# Reading an interface one mutation at a time: a nanobody against a 2OG-Fe(II) oxygenase

Target, a 2OG-Fe(II) oxygenase from *Streptomyces* (possibly one domain of it): MADFIAGQLKDRVRIRPTVYSQFALFSERQVADLLQIAKDSHGDSRDYMGRQVLRAPDAVKSIVAESDVINCLAAEHGLVFRPDNEALLLYYQKSNWVPLHLDDQLEYEFNLLTMLRRVKASETSRTATYFWGADGEFMATDLRVGESVFFHASYTPHGRPPLPEGEEVVLLAVGMGRPRE

Starting nanobody, numbered sequentially along the chain: QVQLQESGGGLVQAGESLRLSCAASGGTSERFTLGWFRQAPGKEREFVASIYVGSDPPYAMDFVKGRFTISRDNSKNTLYLQMNSLKPEDTAVYYCAAFDFDYETPTNRAPAYWGQGTQVTVSS

Predicted structure:
Amino acid sequence: MADFIAGQLKDRVRIRPTVYSQFALFSERQVADLLQIAKDSHGDSRDYMGRQVLRAPDAVKSIVAESDVINCLAAEHGLVFRPDNEALLLYYQKSNWVPLHLDDQLEYEFNLLTMLRRVKASETSRTATYFWGADGEFMATDLRVGESVFFHASYTPHGRPPLPEGEEVVLLAVGMGRPRE
Amino acid sequence: QVQLQESGGGLVQAGESLRLSCAASGGTSERFTLGWFRQAPGKEREFVASIYVGSDPPYAMDFVKGRFTISRDNSKNTLYLQMNSLKPEDTAVYYCAAFDFDYETPTNRAPAYWGQGTQVTVSS
Repeated sequence: MADFIAGQLKDRVRIRPTVYSQFALFSERQVADLLQIAKDSHGDSRDYMGRQVLRAPDAVKSIVAESDVINCLAAEHGLVFRPDNEALLLYYQKSNWVPLHLDDQLEYEFNLLTMLRRVKASETSRTATYFWGADGEFMATDLRVGESVFFHASYTPHGRPPLPEGEEVVLLAVGMGRPRE
Repeated sequence: QVQLQESGGGLVQAGESLRLSCAASGGTSERFTLGWFRQAPGKEREFVASIYVGSDPPYAMDFVKGRFTISRDNSKNTLYLQMNSLKPEDTAVYYCAAFDFDYETPTNRAPAYWGQGTQVTVSS
């Protein structure tokens, strides 16, 4: 499977086949539980590529596995969860960032990013993940808490600019990919 | 209005080096992300490396196993790509690109600024 077609997901923004937008894939209770686990686990995170990263605890993986919507998303695209690094918690504080990059195809061929916590310095503040699509266009996704974006992460350059002072972001990244032979 | 001008491309033999330059002008801010993309004939444009303007020290991503190094001259708003140990598969048009991460966007589409490209040809 060389690429995915953006129209297979019920997303709110349709762009080239490298990025999909998706409305909330977790219930409000699931988001609250994920956030609490992320808060409780923050001390175990390590600096990596300009922010703090933690391989998600088993409790997070269990909540992901229980989501009927996420399982349907994976099945509709012929994807499976990647067992070794299927979920990460990503913590951004002031000046934290990640430059434009591609994810590892073995672990994150596709990435489902969900916003768990967002503290803004002002109502007009923007704190988004930026994507360059295959046609060279930029797209920015300014997710609200509980919202997700799904994208071909090993093919689509993406990154986040430095957070302004007083802002915080916590993201859940779930890795998926095509089944191996 | 940002304008980007690439230079430094050319024809080289495998194993040689080239240094590409990208001069940015026309009201750039210190908050731009600058990067290099390349497009080989018949292929889609692919990401090479980027650097965030305003980091200290600048962070750069290198996916070609340390053969390419991205850097910036802080005083001149000029982006460089040092390409060492070139291989025929590096043959492509190399594009400088800029995106203002602090730019307020009324839609979820923001324009990237692109140079016109510079040809790099690596003969075997």

Every structure and every effect described here was computed by a prediction model, not measured, and real binding may differ.

## CDR2 and CDR3

The first step made three mutations in the starting design: Y59I in CDR2, and F101W and R109K in CDR3. Effect on affinity, Y59I with F101W and R109K: none expected, or close to none. The starting design stayed the current lead. Neither version had a dependable predicted placement on the target, so there were no contacts to compare. The swaps were fairly conservative at two positions: Trp kept an aromatic ring at 101, and Lys kept the positive charge at 109. Y59I did give up a ring.

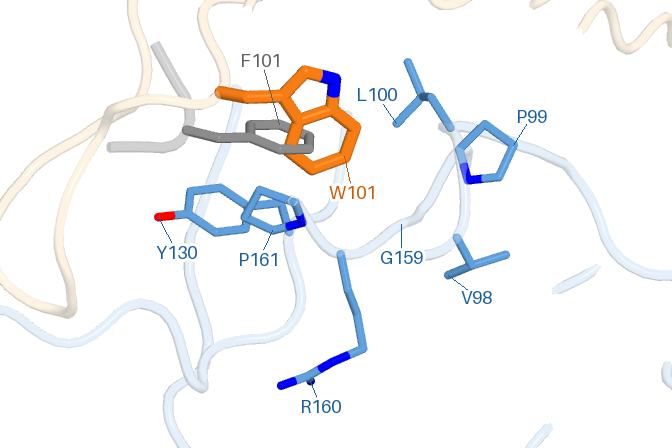
Close-up of F101W, with the old side chain in gray, the new one in orange and target residues including Tyr130, Arg160 and Pro161 in blue. Here and below, any dashes link polar atoms that lie close in one sampled model; only those that persist from model to model count as bonds in the text.

The next step paired S50Y in CDR2 with A112F near the end of CDR3. Put simply, S50Y and A112F together were predicted to make this binder stick to the target less tightly, and the current lead was kept. Again neither version could be placed reliably, so no contact explains the drop. Both mutations put a large aromatic ring where a small side chain had been, and a lack of room is one possible reason.

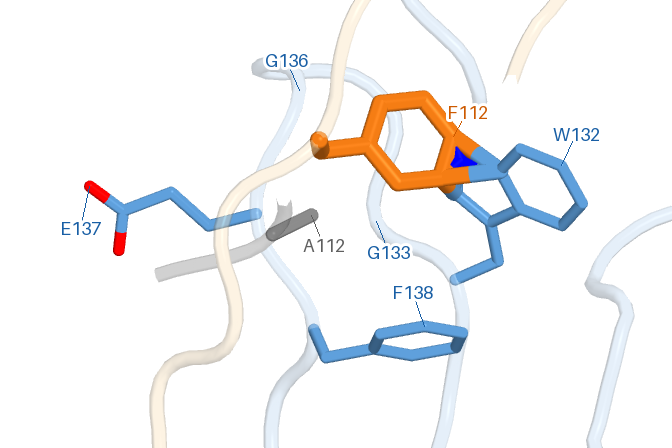
Close-up of A112F, with target residues Trp132, Gly133, Gly136, Glu137 and Phe138.

Three mutations followed: S50D in CDR2, with F101W and T107Y in CDR3. Note: the combination of S50D, F101W and T107Y was expected to weaken the complex with the target, so it was not carried forward. There was still no trustworthy placement to consult. F101W had already appeared in a group with almost no predicted effect, which hints that the loss came from S50D, T107Y or the combination. The step could not separate these.

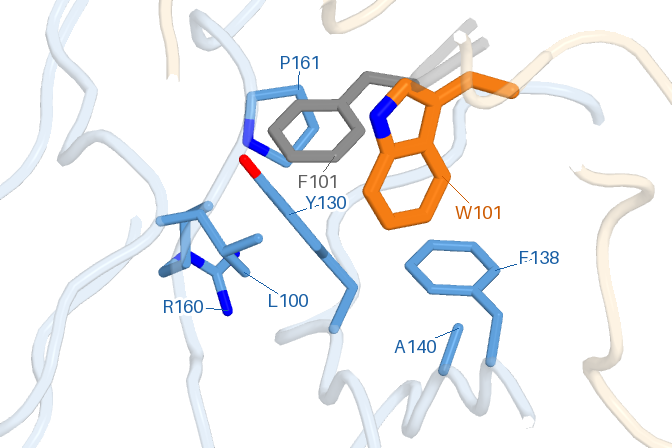
Close-up of F101W, with target residues including Leu100, Tyr130, Phe138 and Pro161.

Y59S was then tested alone, replacing a large aromatic residue of CDR2 with a small polar one. Note re Y59S: it was predicted to leave affinity for the target about as it was, and the current lead did not change. With neither version placed reliably, the result says only that Tyr59 was not critical in this early background. It does not show what the residue might do in a well-placed binder.

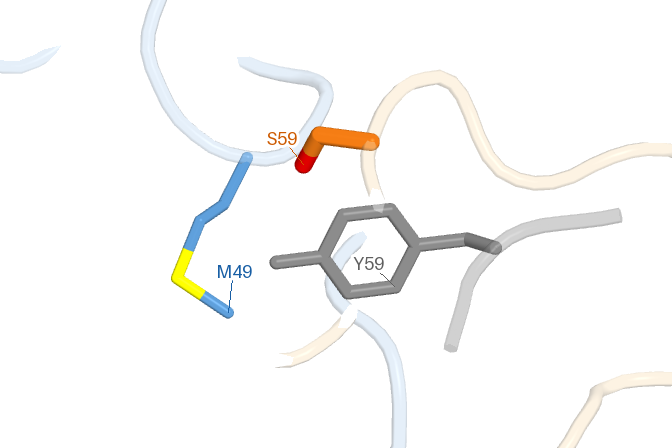
Close-up of Y59S, with the old binder laid onto the new pose and target residue Met49 drawn.

The following step combined Y52W in CDR2 with E104V in CDR3. Our model suggested that Y52W and E104V together enhanced recognition of the target, and the pair became the current lead. The binder now had a confident predicted placement. Trp52 packed on the target's Trp97, Pro99, Leu100, Gly159, Arg160 and Pro161, and its side chain hydrogen-bonded to the backbone of Val98. Val104 packed on Tyr130, Phe138, Met139 and Ala140. A plausible reading is that a broad aromatic side chain suited the first patch and an uncharged, greasy one suited the second. The gain belongs to the pair, since neither mutation was tested alone.

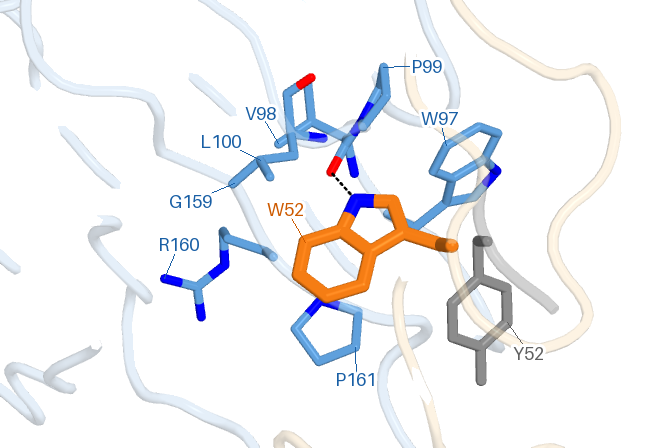
Close-up of Y52W, with target residues Trp97, Val98, Pro99, Leu100, Gly159, Arg160 and Pro161.

## Both loops against the target's strands and loops

Two CDR3 mutations came next, D102I and T105I. Effect on affinity, D102I with T105I: detrimental, by prediction, and the current lead stood. Before the change, Asp102 made only slight contact with the target's Arg126, and Thr105 only grazed Ala140. Afterwards the confident placement was gone. Asp102 had put a negative charge near a positive one, so its loss may have contributed, though T105I could also have done harm.

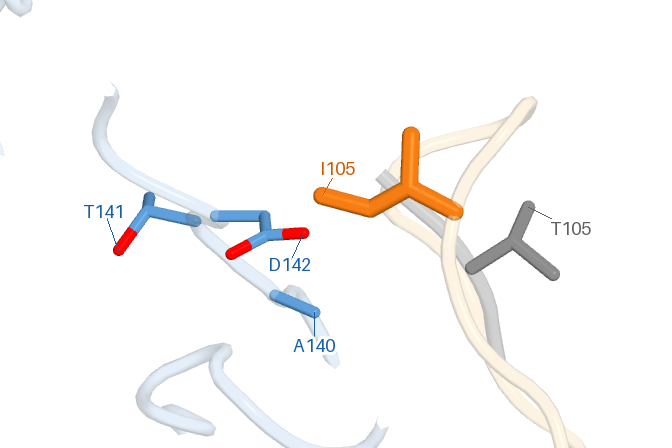
Close-up of T105I, with target residues Ala140, Thr141 and Asp142.

The next step made S50R in CDR2 together with P106W and P111Y in CDR3. Put simply, S50R, P106W and P111Y were predicted to make this binder stick to the target far less tightly, and they were dropped. In the current lead, Ser50 packed on Leu100 and its side chain hydrogen-bonded to that residue's backbone. Pro106 lightly touched Ala140 and Asp142, and Pro111 lightly touched Gly136. None of these contacts could be read in the variant, which had no reliable placement. All three replacements were bulkier, so crowding is a reasonable guess, but the blame cannot be divided.

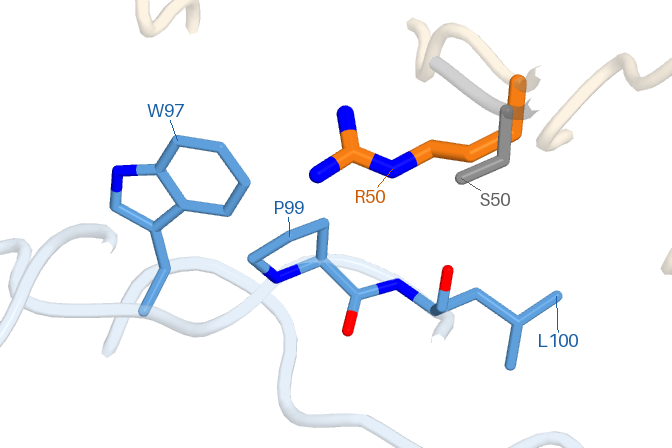
Close-up of S50R, with the variant laid onto the earlier design's pose and target residues Trp97, Pro99 and Leu100.

W52A and P57D in CDR2 were then combined with T105M in CDR3. Note: W52A, P57D and T105M together were expected to weaken the complex with the target, and the current lead remained. Trp52 had supplied the broad packing from Trp97 to Pro161, while Pro57 and Thr105 had made only slight contacts, with Trp97 and Ala140. The variant had no confident placement. Ala is far too small to replace Trp's contact surface, which makes W52A the likeliest main cause, though not a proven one.

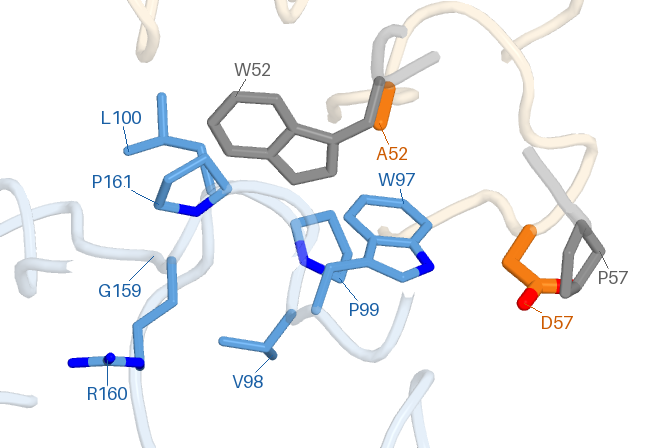
Close-up of W52A and P57D, with target residues including Trp97, Leu100, Arg160 and Pro161.

Another step changed three CDR3 residues: F101L, V104I and R109Y. Note re F101L, V104I and R109Y: the set was predicted to weaken affinity for the target, and it was not kept. Phe101 had packed on Arg126, Tyr130 and Pro161, and Val104 on its patch around Phe138. Arg109 had formed salt bridges with Asp135 and Glu137 while packing on Glu137 and Met139. With the placement lost, no single contact could be blamed. The missing aromatic ring at 101 is one candidate.

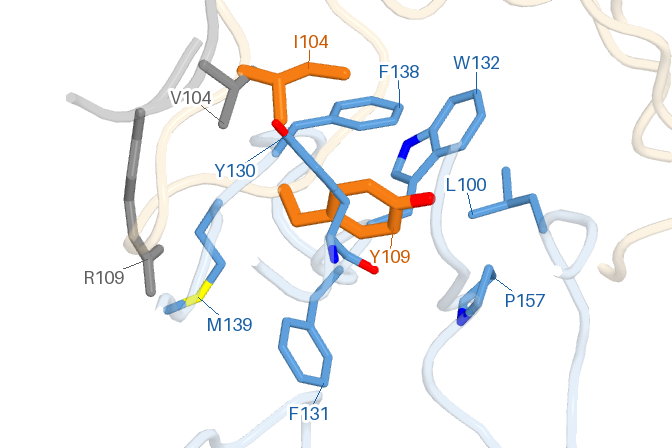
Close-up of R109Y and V104I, with the variant laid onto the earlier design's pose and target residues including Tyr130, Phe138 and Met139.

## The middle and far end of CDR3

G54A in CDR2 was next joined by F99V and R109I in CDR3. Our model suggested that G54A, F99V and R109I together greatly enhanced recognition of the target, and the set became the current lead. Residue 54 had no steady target contact before or after. Val99 kept the packing on Trp132 and Phe138 that Phe99 had made. Ile109 gave up the salt bridges but still packed on Glu137 and Met139. Elsewhere, Thr33 gained packing on Trp132, while Phe101 gained packing on Phe138 and a hydrogen bond from its backbone to Arg126. Ser50 lost its hydrogen bond to the Leu100 backbone. The salt bridges were evidently not essential to the prediction, perhaps because a greasy side chain also suits Met139. The contacts do not show which mutation mattered most.

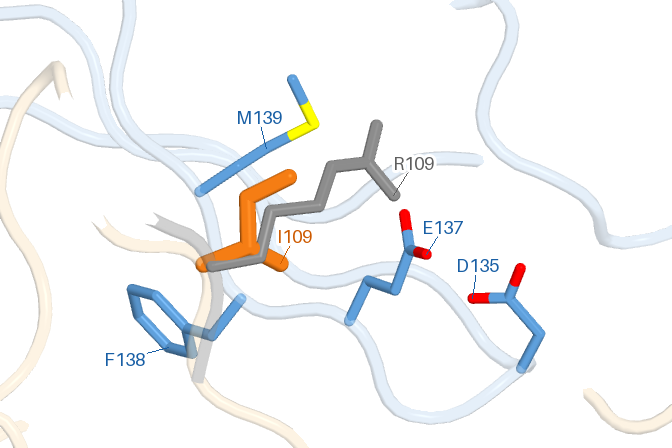
Close-up of R109I, with target residues Asp135, Glu137, Phe138 and Met139.

L34K in CDR1 was tried with F101I and I109L in CDR3. Effect on affinity, L34K with F101I and I109L: strongly detrimental, by prediction, so the current lead was unchanged. Lys34 touched Trp132 as lightly as Leu34 had. Ile101 kept the backbone hydrogen bond to Arg126 but lost the packing on Tyr130 and Phe138. Leu109 kept Met139 but lost Glu137, and Thr33 lost Trp132. Replacing an aromatic ring that faced two aromatic target residues probably hurt, but the other changes may have added to the loss.

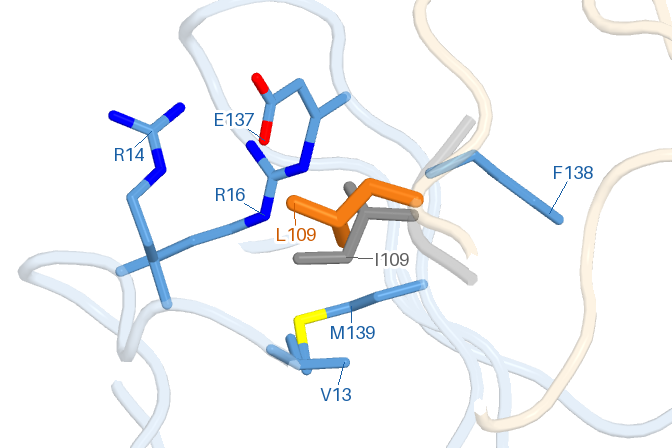
Close-up of I109L, with the old binder laid onto the new pose and target residues including Glu137, Phe138 and Met139.

F101N was then made alone. Put simply, F101N was predicted to make this binder stick to the target far less tightly, and Phe101 was retained. The backbone hydrogen bond to Arg126 and the packing on Tyr130 and Phe138 disappeared, leaving Asn101 with only a faint contact to Phe138. Here the effect could be assigned to one residue: a small polar side chain was a poor substitute for an aromatic ring in this greasy spot.

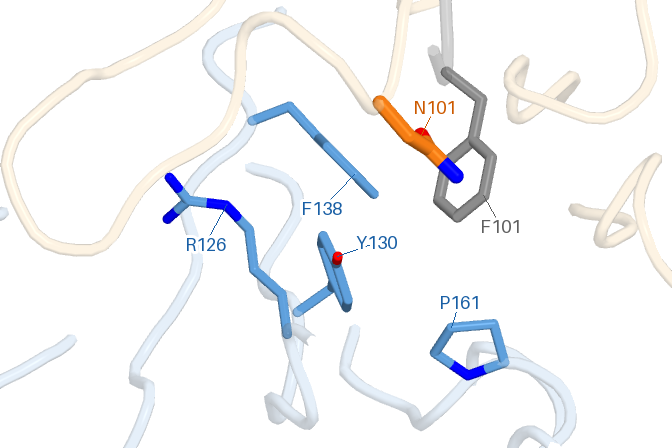
Close-up of F101N, with target residues Arg126, Tyr130, Phe138 and Pro161.

## CDR1 beside CDR3

T33V in CDR1 was paired with N108L in CDR3. Note: T33V with N108L was expected to weaken the complex with the target, and the current lead was kept. Val33 still packed on Trp132 and Phe138, just as Thr33 had. Leu108 lost the slight touch that Asn108 had made on Phe138. Elsewhere, the binder's Glu44 gained a hydrogen bond to Tyr155, and Trp52 lost its packing on Trp97. These mixed changes do not clearly explain the result.

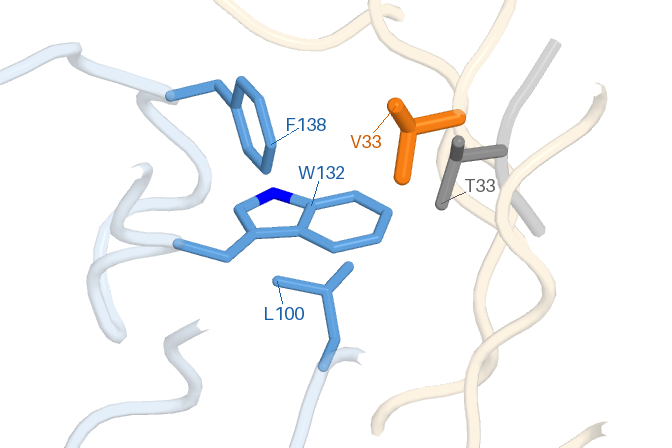
Close-up of T33V, with target residues Leu100, Trp132 and Phe138.

The next step put T33D in CDR1 alongside F101L in CDR3. Note re T33D and F101L: the pair was predicted to weaken affinity for the target severely, and it was rejected. The current lead had Thr33 on Trp132 and Phe138, and Phe101 on Tyr130 and Phe138 with its backbone bonded to Arg126. The variant could not be placed with confidence. A negative charge facing aromatic residues and the loss of the ring at 101 were both plausible causes.

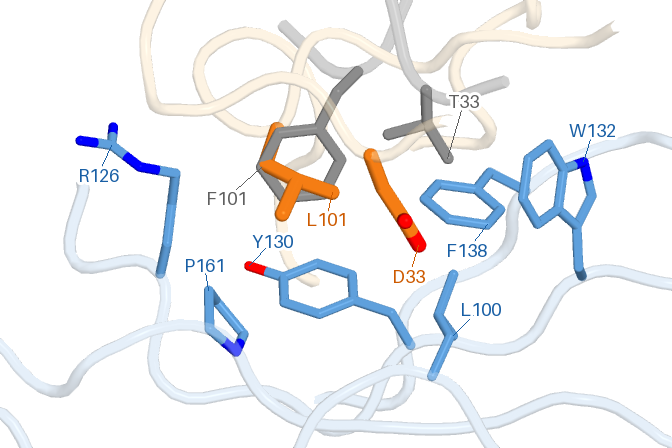
Close-up of F101L and T33D, with target residues including Arg126, Tyr130, Trp132 and Phe138.

## The CDR2 loop

W52D and A54S, both in CDR2, were made together. Our model suggested that W52D and A54S strongly hindered recognition of the target, so the current lead stood. Trp52 had packed on Trp97, Pro99, Leu100, Tyr130, Gly159, Arg160 and Pro161. Asp52 kept only Trp97 and Pro99, plus a side-chain hydrogen bond to the Leu100 backbone. Ser54 added slight touches on Trp97 and Pro162. Asp102 gained a backbone hydrogen bond to Arg126 and Ala112 packed on Trp132, but Thr33 lost Trp132, Met61 lost Pro99 and Val104 lost Met139. The small, charged Asp probably could not replace Trp's wide packing surface.

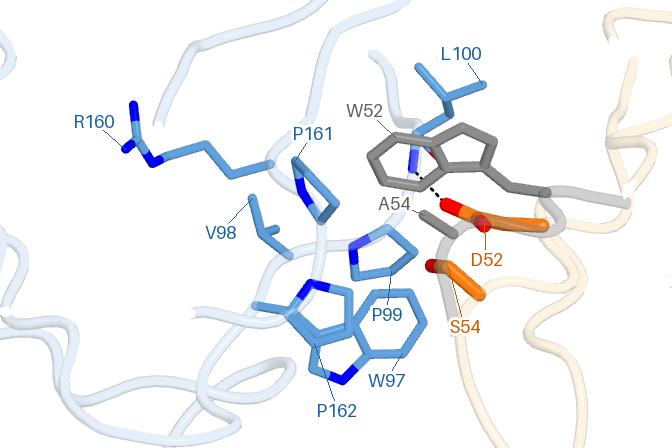
Close-up of W52D and A54S, with target residues including Trp97, Leu100, Arg160, Pro161 and Pro162.

S55I, also in CDR2, was tested alone. Effect on affinity, S55I: beneficial, by prediction, and the mutation was carried forward. Ser55 had made no steady contact, whereas Ile55 packed on Trp97 and Pro162. Thr33 also gained packing on Leu100, Ala54 gained Pro162, and Asp102 gained a backbone hydrogen bond to Arg126, while Val104 lost one to the same residue. A larger greasy side chain beside Trp and Pro is a sensible explanation for the gain.

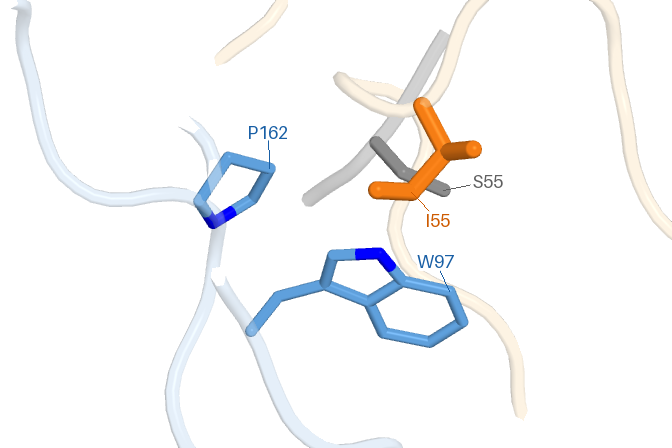
Close-up of S55I, with target residues Trp97 and Pro162.

## The whole complex

The S55I design was the overall best, predicted to bind far better than the starting nanobody. It carried Y52W, G54A, S55I, F99V, E104V and R109I.

Final design: QVQLQESGGGLVQAGESLRLSCAASGGTSERFTLGWFRQAPGKEREFVASIWVAIDPPYAMDFVKGRFTISRDNSKNTLYLQMNSLKPEDTAVYYCAAVDFDYVTPTNIAPAYWGQGTQVTVSS

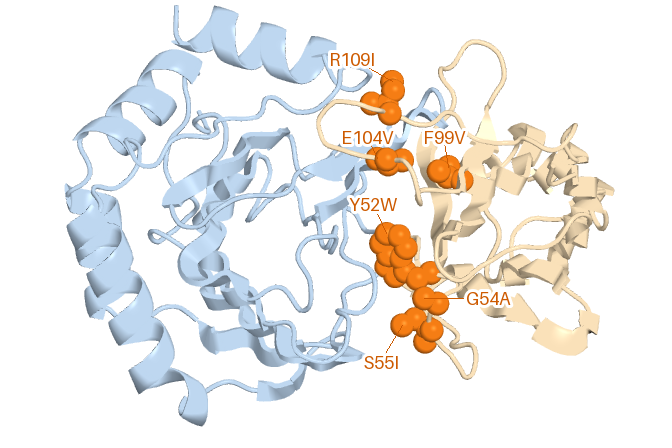
The whole final complex, with the target in pale blue, the binder in pale orange and the side chains that differ from the start as orange spheres.

## What this target wants from a binder

The predictions favor a greasy, partly aromatic interface. In CDR2, they favor Trp at 52, spread over Trp97, Leu100 and Pro161; Ala and Asp there both appeared in weaker groups. Ile at 55 has the clearest support of the gains, because it was tested alone. Position 50 seems to prefer a small residue: Tyr, Asp and Arg all came in losing combinations, though never by themselves.

In CDR3, Phe101 is the best-supported position. Asn alone was far worse, and Leu and Ile fared badly in groups. Trp was tried there only before the binder had a confident placement, so it remains an open question. Val at 99 and 104 and Ile at 109 suit the surface around Phe138 and Met139, although each arrived with other mutations. Asp102 is worth keeping, since it forms a salt bridge with Arg126 in the final model.

In CDR1, the predictions favor keeping Thr33 beside Leu100, Trp132 and Phe138. The thing to avoid, there and at 52, is a negative charge in place of a side chain that packs well. One loose end is Arg31, which hydrogen-bonds to Tyr130 but sits near the like-charged Arg126. No step tested it.